# Fitting a minibinder to the UPF0125 protein FCL42_09190

The starting design is a helical minibinder of 64 residues that lays its second and third helices against the UPF0125 protein FCL42_09190 from Gammaproteobacteria. Every structure and binding outcome described here is computed, not measured.

Target: MFKLDVVYALPDSATVIAVEAQEGDTIEQLVERSGIVQRHPEIDPKQNKVGIFSRQVKWDYQIQKGDRIEIYRPLIADPKEVRKRRAEQAKDKRS

Starting design: SEEIYAYLKDPDYASVFEYVKQNIKIHGRLTKEQIENILEFIKEFGLDEKFYNLIKKYLLEYLQ

Predicted complex (target, then binder):
């Protein structure tokens, strides 16, 4: 058992909640255990990306001792979708 | 950094920059590895290379 921070970025601050964890716990389990979803009910695995030391991971990622869970506010779209849309815009501009 | 602001009129660039700011808000200071992780992800968006160079310079101000 060890303590691990769950962090959620807000426009002007961040919420940090410590939770007791053990190896094999997933981000999803720890986010729920921390109580951060009750405090910020908009948090949703389908909308929010998560990371470990600024590396994006899946919600079923199994944490290790020393990890810190980072919850990001939603991005506009998937990188591939943005890249595709912008390529279409450049094509239309030339035609 | 004035050049960054010129890009932010485009919503895609503004959204990417917001992600960058979220990382700074979460961590305060960043390791070299974190800066590399941030850059790797935002480069997947395929935006202008000049913008990414400006973002790297911005992130280095927060290096531990």
């Amino acid at each position: 058992m060890f303590k691990l921070d769950v962090v959620y970025a807000l426009p002007d601050s961040a919420t940090v909640i410590a939770v007791e964890a053990q190896e094999g716990d997933t981000i999803e389990q720890l986010v729920e255990r921390s109580g951060i979803v009750q405090r910020h009910p908009e948090i949703d695995p389908k909308q929010n990306k998560v990371g470990i030391f600024s590396r994006q991971v899946k919600w079923d990622y199994q944490i290790q001792k020393g990890d810190r869970i980072e919850i990001y506010r939603p991005l506009i779209a998937d990188p591939k979708e943005v890249r595709k849309r912008r390529a279409e815009q450049a094509k239309d501009k030339r035609s | 950094s004035e050049e960054i602001y010129a890009y932010l009129k485009d919503p895609d660039y503004a959204s990417v920059f917001e992600y960058v700011k979220q990382n700074i808000k979460i961590h305060g200071r960043l390791t070299k590895e974190q800066i590399e992780n941030i850059l790797e992800f935002i480069k997947e968006f395929g935006l202008d290379e000049k913008f990414y160079n400006l973002i790297k310079k911005y992130l280095l101000e927060y290096l531990q």

Target residues are labelled as such; all others belong to the binder. D10 and D12 form salt bridges with arginines on a target helix. Helix 2 then runs past target L75 and R73 to a strand surface, where I26 rests on target V7, A9, E70 and Y72. Helix 3 covers the target loop from F53 to Q56 and reaches target P79 and V82. Each mutant is built on, and compared with, the best design so far, called the template.

## The contact faces of helices 2 and 3

Computed ranking of Y13→H + Y19→H + N23→D places it below the template. H19 loses tyrosine's hydrogen bond to target Q56 and its packing on target L75. D23 keeps asparagine's hydrogen bonds but brings a negative charge near target E70, a plausible source of repulsion. Position 13 only grazes the target either way.

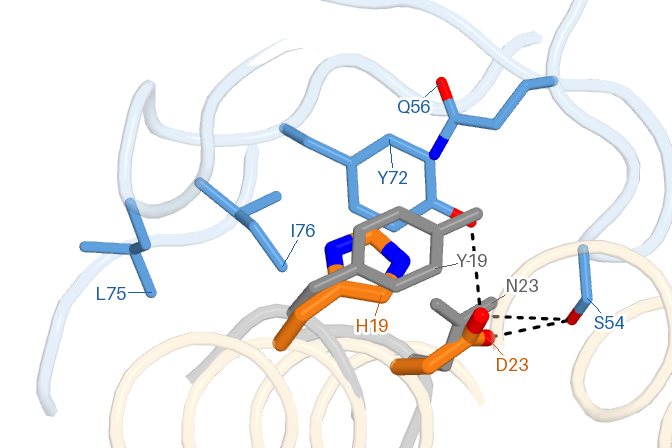
Y19→H and N23→D beside target S54, Q56, Y72 and L75, with old side chains gray, new ones orange and target residues blue. In every panel, a dashed line is a polar contact in that particular model; the text follows the consensus of the predictions, so the two can differ.

D12→Q + E18→N + F41→L is predicted to impair binding. The neutral amides give up salt bridges, to target R85 and R86 at position 12 and to target R73 at position 18. The smaller L41 still touches target Q56 but not target L75 or P79. Any of these losses could contribute.

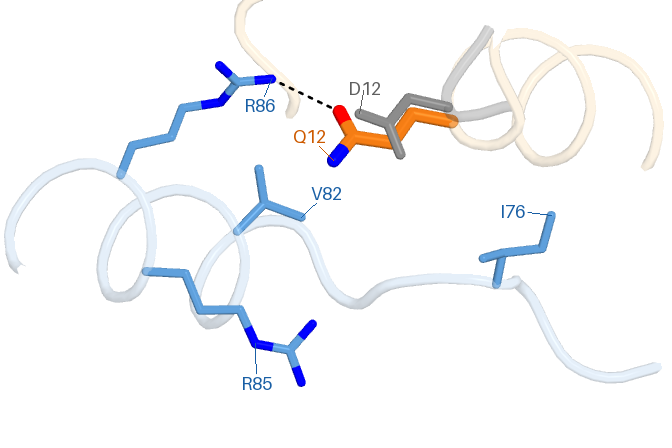
D12→Q beside target V82, R85 and R86.

With Q34→Y + N37→T in place, predicted binding falls sharply. In the template, both amides lie against target S54, and N37 hydrogen-bonds to the backbone of target F53. A bulky ring and a short, branched threonine may fit this loop poorly, but the mutant has no reliable pose in which to check.

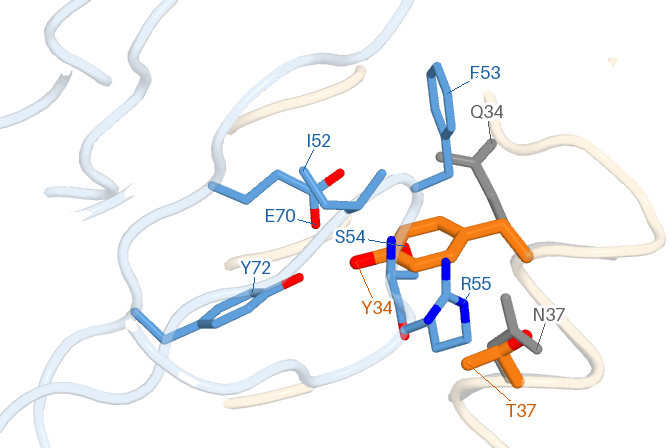
Q34→Y and N37→T, laid onto the template's pose, beside target F53, S54 and R55.

Modelling of S15→K + K43→E places it far below the template. The small serine hydrogen-bonds to the backbone of target I76, whereas the long lysine only leans on target L75. Position 43 loses its backbone hydrogen bond to target R83. These changes do not clearly account for so large a drop.

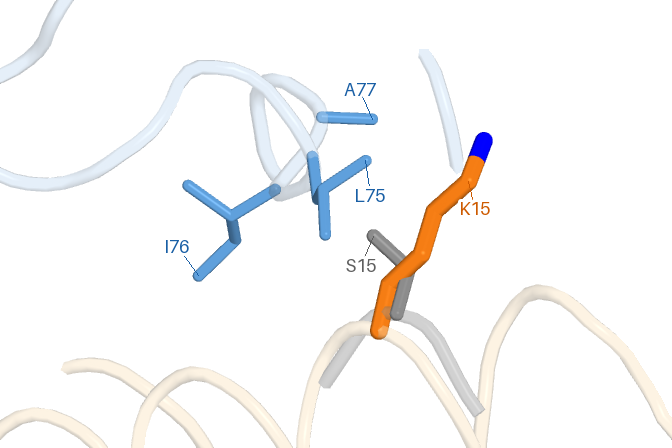
S15→K beside target L75, I76 and A77.

## The end of helix 2 and the target strands

I26→N + Q34→F is expected to impair binding severely, and no dependable complex emerges. Asparagine puts a polar amide where isoleucine covers the nonpolar target V7 and A9. Position 34 again trades glutamine for a ring, so either substitution could be responsible.

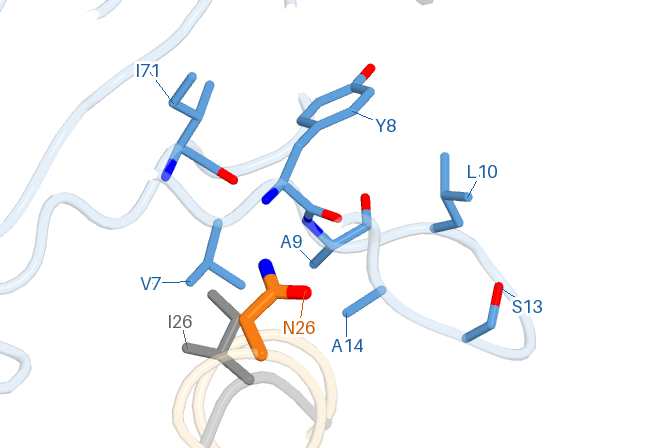
I26→N, laid onto the template's pose, near target V7, A9 and A14.

With E18→K + I26→K in place, modelled binding falls steeply, and the pose is again uncertain. K18 would face target R73 with a like charge, replacing a salt bridge. K26 would carry a charge into the patch that isoleucine fills. Both mutants at position 26 are consistent with a need for hydrophobic packing there.

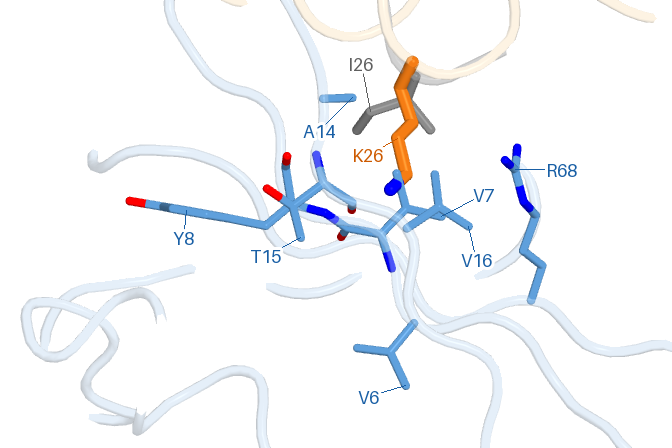
I26→K, laid onto the template's pose, near target V7, A14 and R68.

The calculation for V16→A + H27→N places it above the template. Position 16 has no lasting target contact before or after. N27 keeps histidine's hydrogen bond to target S54 and exchanges target E70 for target R68, which an amide oxygen can suit. S15 also shifts its hydrogen bond to the backbone of target A77, so the source of the gain is uncertain. Both substitutions enter the template.

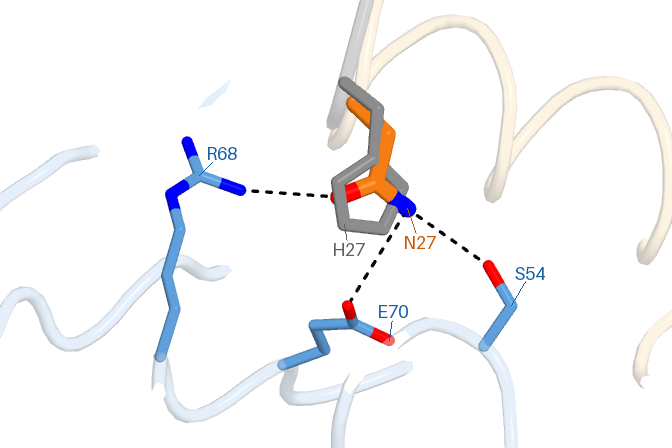
H27→N among target S54, R68 and E70.

## The acidic patch and the length of helix 2

D10→Y + D12→E + Y13→M probably makes no difference to predicted binding. Y10 gives up the salt bridge to target R86, and M13 makes no regular contact. E12, however, still pairs with target R85 and R86, suggesting that one well-placed carboxylate can serve both arginines. The template is kept.

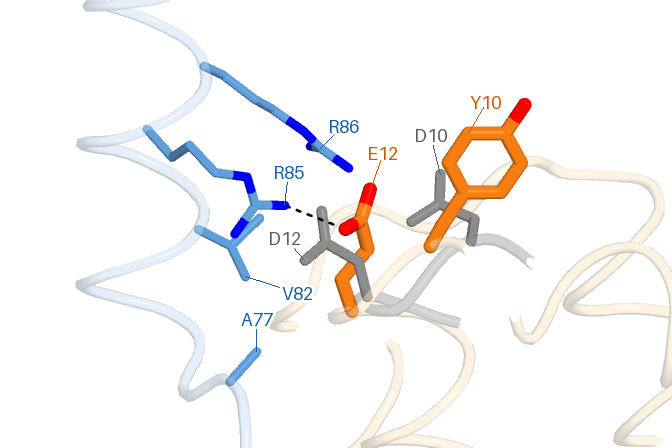
D12→E and D10→Y near target V82, R85 and R86.

With E18→Y + K25→R + F41→Y in place, computed binding falls. R25 adds a hydrogen bond to the backbone of target L10, and Y41 adds one to target Q56. Y18 replaces the salt bridge to target R73 with a hydrogen bond and packing. The contacts do not explain the decline, a reminder that extra hydrogen bonds need not help.

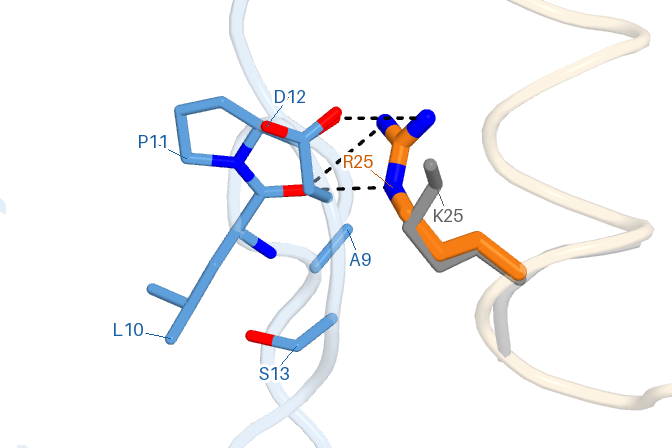
K25→R beside target L10, P11, D12 and S13.

Prediction for D10→H + Q22→K places it far below the template, without a trustworthy pose. Q22 normally lies against target A9, Y72 and R73 and hydrogen-bonds to that arginine's backbone. Lysine would bring a positive charge beside it. Because an earlier mutant tolerates losing D10, K22 is the likelier cause.

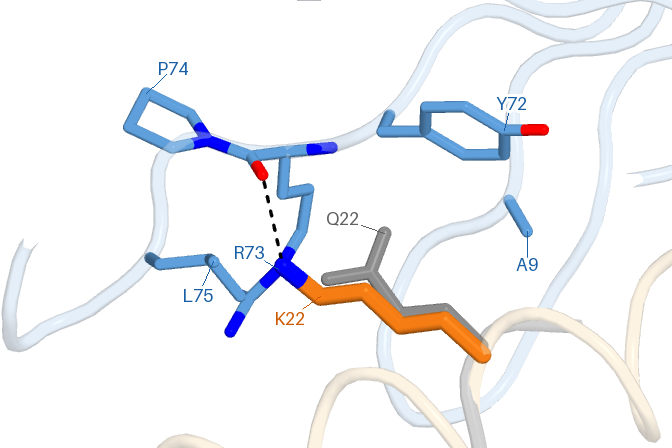
Q22→K beside target A9, Y72 and R73.

N23→H + K25→I is predicted to improve binding. H23 keeps the hydrogen bond to target S54 and adds ring packing against target S54 and Y72. I25 gives up lysine's hydrogen bond to the backbone of target P11 and settles against target S13 and A14. Closer packing may outweigh the lost polar contact. Both substitutions are carried forward.

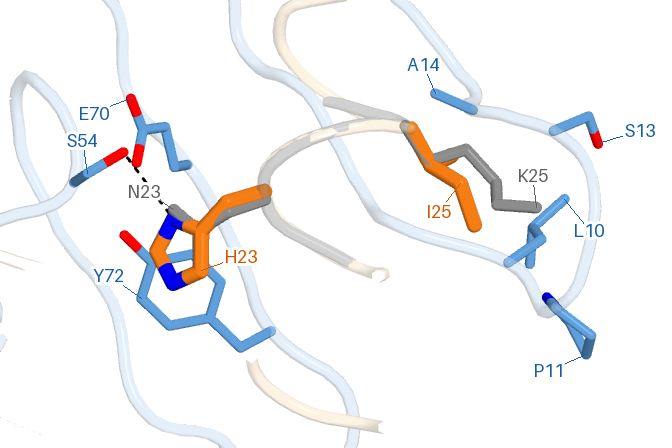
K25→I and N23→H with target P11, S13, A14, S54 and Y72.

With Q22→D + I25→Y in place, predicted binding falls a long way. D22 gains a salt bridge to target R73 but loses the hydrogen bond to its backbone, while Y25 shifts from target A14 toward target D12. Charges of both signs at position 22 now accompany large drops, which hints that glutamine's reach and neutral amide matter.

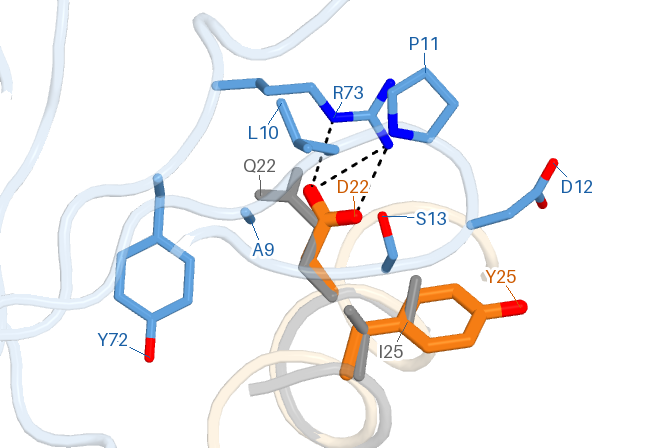
Q22→D and I25→Y with target A9, D12, S13, Y72 and R73.

## Around target L75 and the S54 loop

Computed ranking of Y19→L + F41→Q + E61→K places it above the template. L19 keeps the packing on target L75 but leaves target Q56 and Y72. Q41 exchanges phenylalanine's packing for a hydrogen bond to the backbone of target S54. Position 61 stays off the interface. Smaller side chains may let the two helices seat better, although no substitution is isolated. All three join the template.

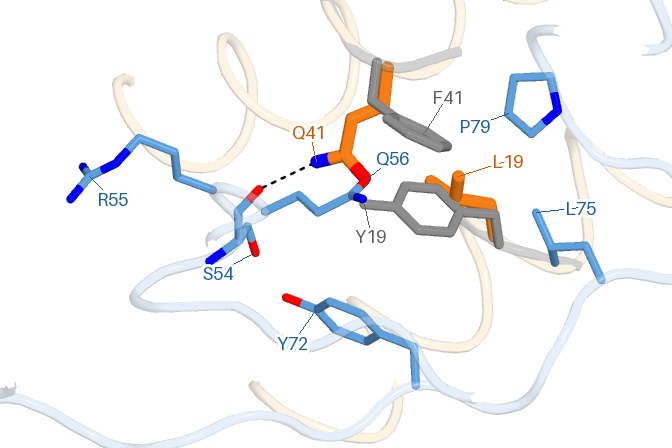
F41→Q and Y19→L among target S54, Q56, Y72, L75 and P79.

D10→E + E18→W + L19→R is expected to impair binding. E10 only brushes target R86, and W18 packs on target R73 without a salt bridge. R19 reaches the backbone of target R73 but adds positive charge to an already basic surface. Q41 also switches its hydrogen bond from the backbone of target S54 to target Q56.

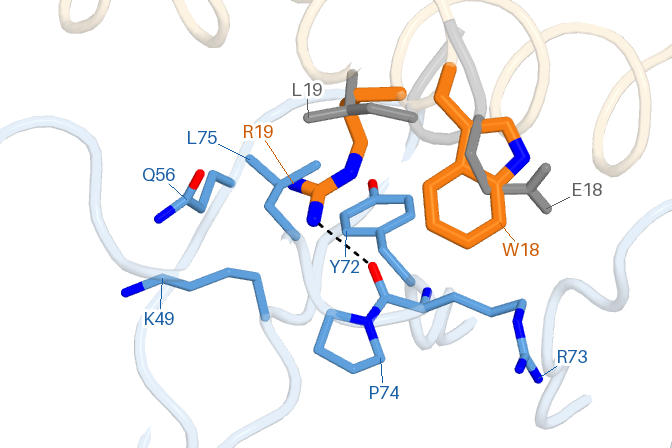
E18→W and L19→R near target Y72, R73 and L75.

With E18→Y + Q41→G + F45→H in place, modelled binding falls. Y18 again replaces the salt bridge with a hydrogen bond. Glycine has no side chain to reach target S54 and tends to loosen a helix. The more polar H45 makes only glancing contacts, where phenylalanine rests firmly on target P79 and V82.

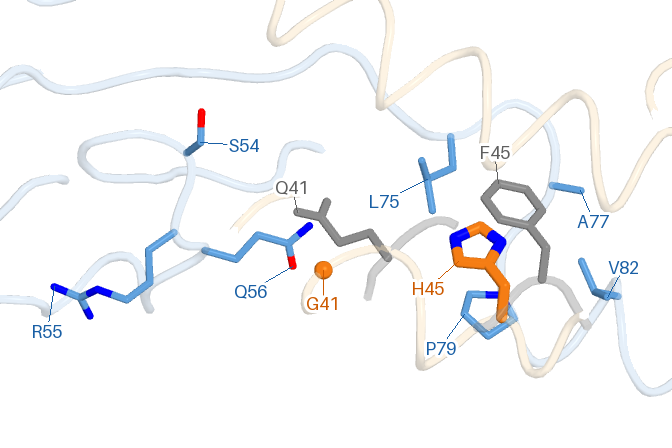
F45→H and Q41→G with target S54, L75, P79 and V82.

Modelling of H23→N + N27→H + N53→E places it level with the template, which is retained. N23 hydrogen-bonds to target S54 and Y72, and H27 to target S54 and E70, as in the starting design. Position 53 makes no sustained contact. Either arrangement of histidine and asparagine therefore seems to satisfy this polar patch.

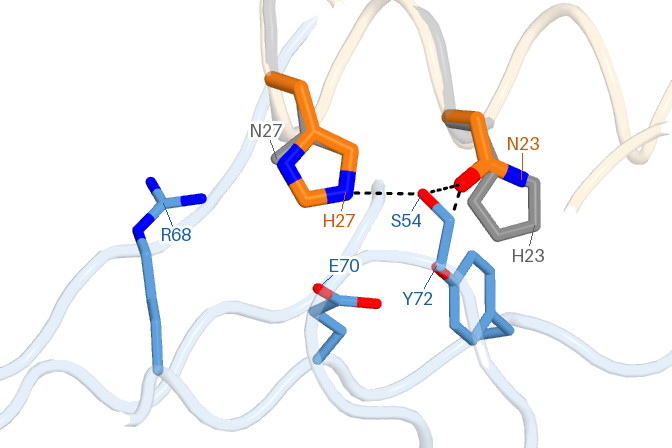
N27→H and H23→N among target S54, R68, E70 and Y72.

H23→N + Q41→F probably impairs binding in the model. N23 keeps the hydrogen bond to target S54 but loses histidine's packing. F41 packs on target K49, Q56 and Y72 in place of the backbone hydrogen bond, and I26 loses its bond to target R68. Since N23 is tolerated in the previous mutant, albeit alongside H27, suspicion falls mainly on F41.

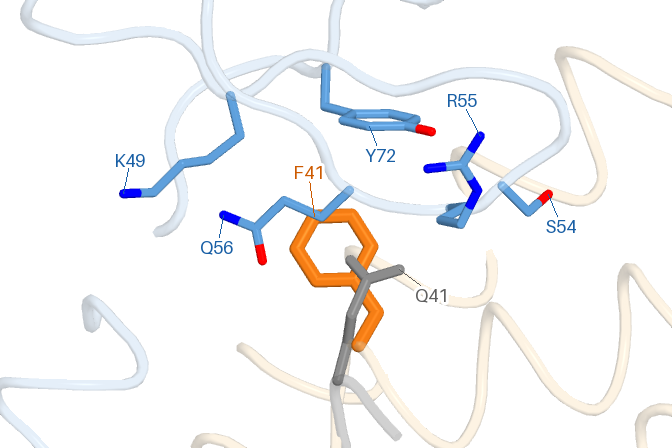
Q41→F near target K49, S54, Q56 and Y72.

With E18→Q + F45→Y in place, predicted binding stays level, and the template stands. Q18 trades the salt bridge for hydrogen bonds to the backbone of target P74 and I76, so a charge here appears dispensable. Y45 preserves the aromatic packing on target P79 and V82 and adds a backbone hydrogen bond with target R83.

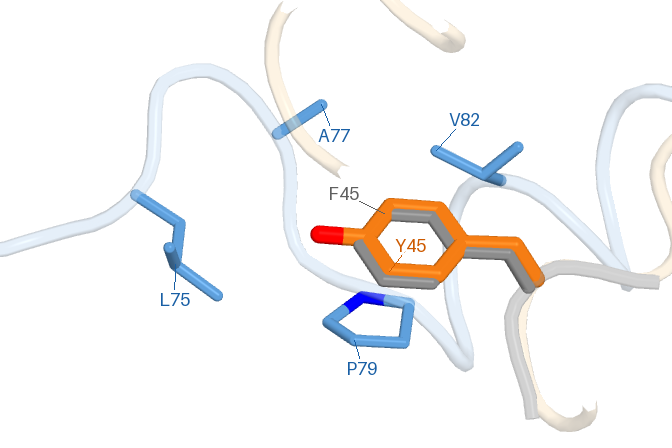
F45→Y beside target L75, A77, P79 and V82.

## What the target asks of a binder

The best design carries V16→A + Y19→L + N23→H + K25→I + H27→N + F41→Q + E61→K. It has a confidently modelled interface and is predicted to bind far better than the starting design.

Final design: SEEIYAYLKDPDYASAFELVKQHIIINGRLTKEQIENILEQIKEFGLDEKFYNLIKKYLLKYLQ

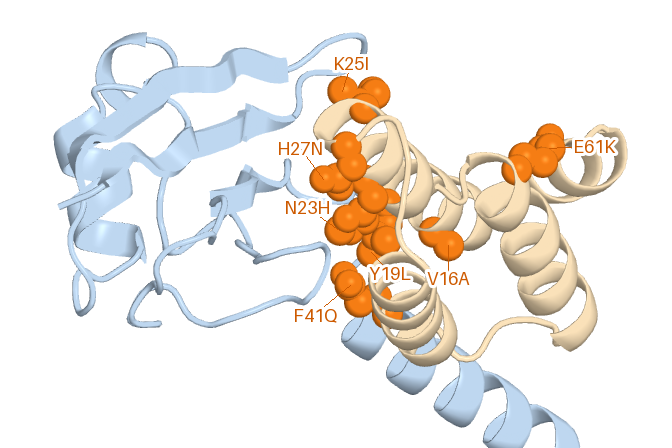
The final complex, with the target pale blue, the binder pale orange and side chains that differ from the start as orange spheres.

Every mutant combines substitutions, so preferences at single positions remain inferences. The predictions favor hydrophobic I26 on target V7, A9 and Y72, neutral Q22 at the backbone of target R73, leucine at 19 on target L75, and isoleucine at 25 by target S13. At the other end, they favor phenylalanine or tyrosine at 45 on target P79 and V82, an acid at 12 for target R85 and R86, a small serine at 15, and glutamate or glutamine at 18.

Around target S54, the predictions favor neutral hydrogen-bonding side chains: histidine or asparagine at 23 and 27, glutamine at 34 and 41, and asparagine at 37. They disfavor aromatic rings at 18, 34 and 41, charge at 22, polar replacements at 26, an acid at 23 beside target E70, and new positive charges near target R73.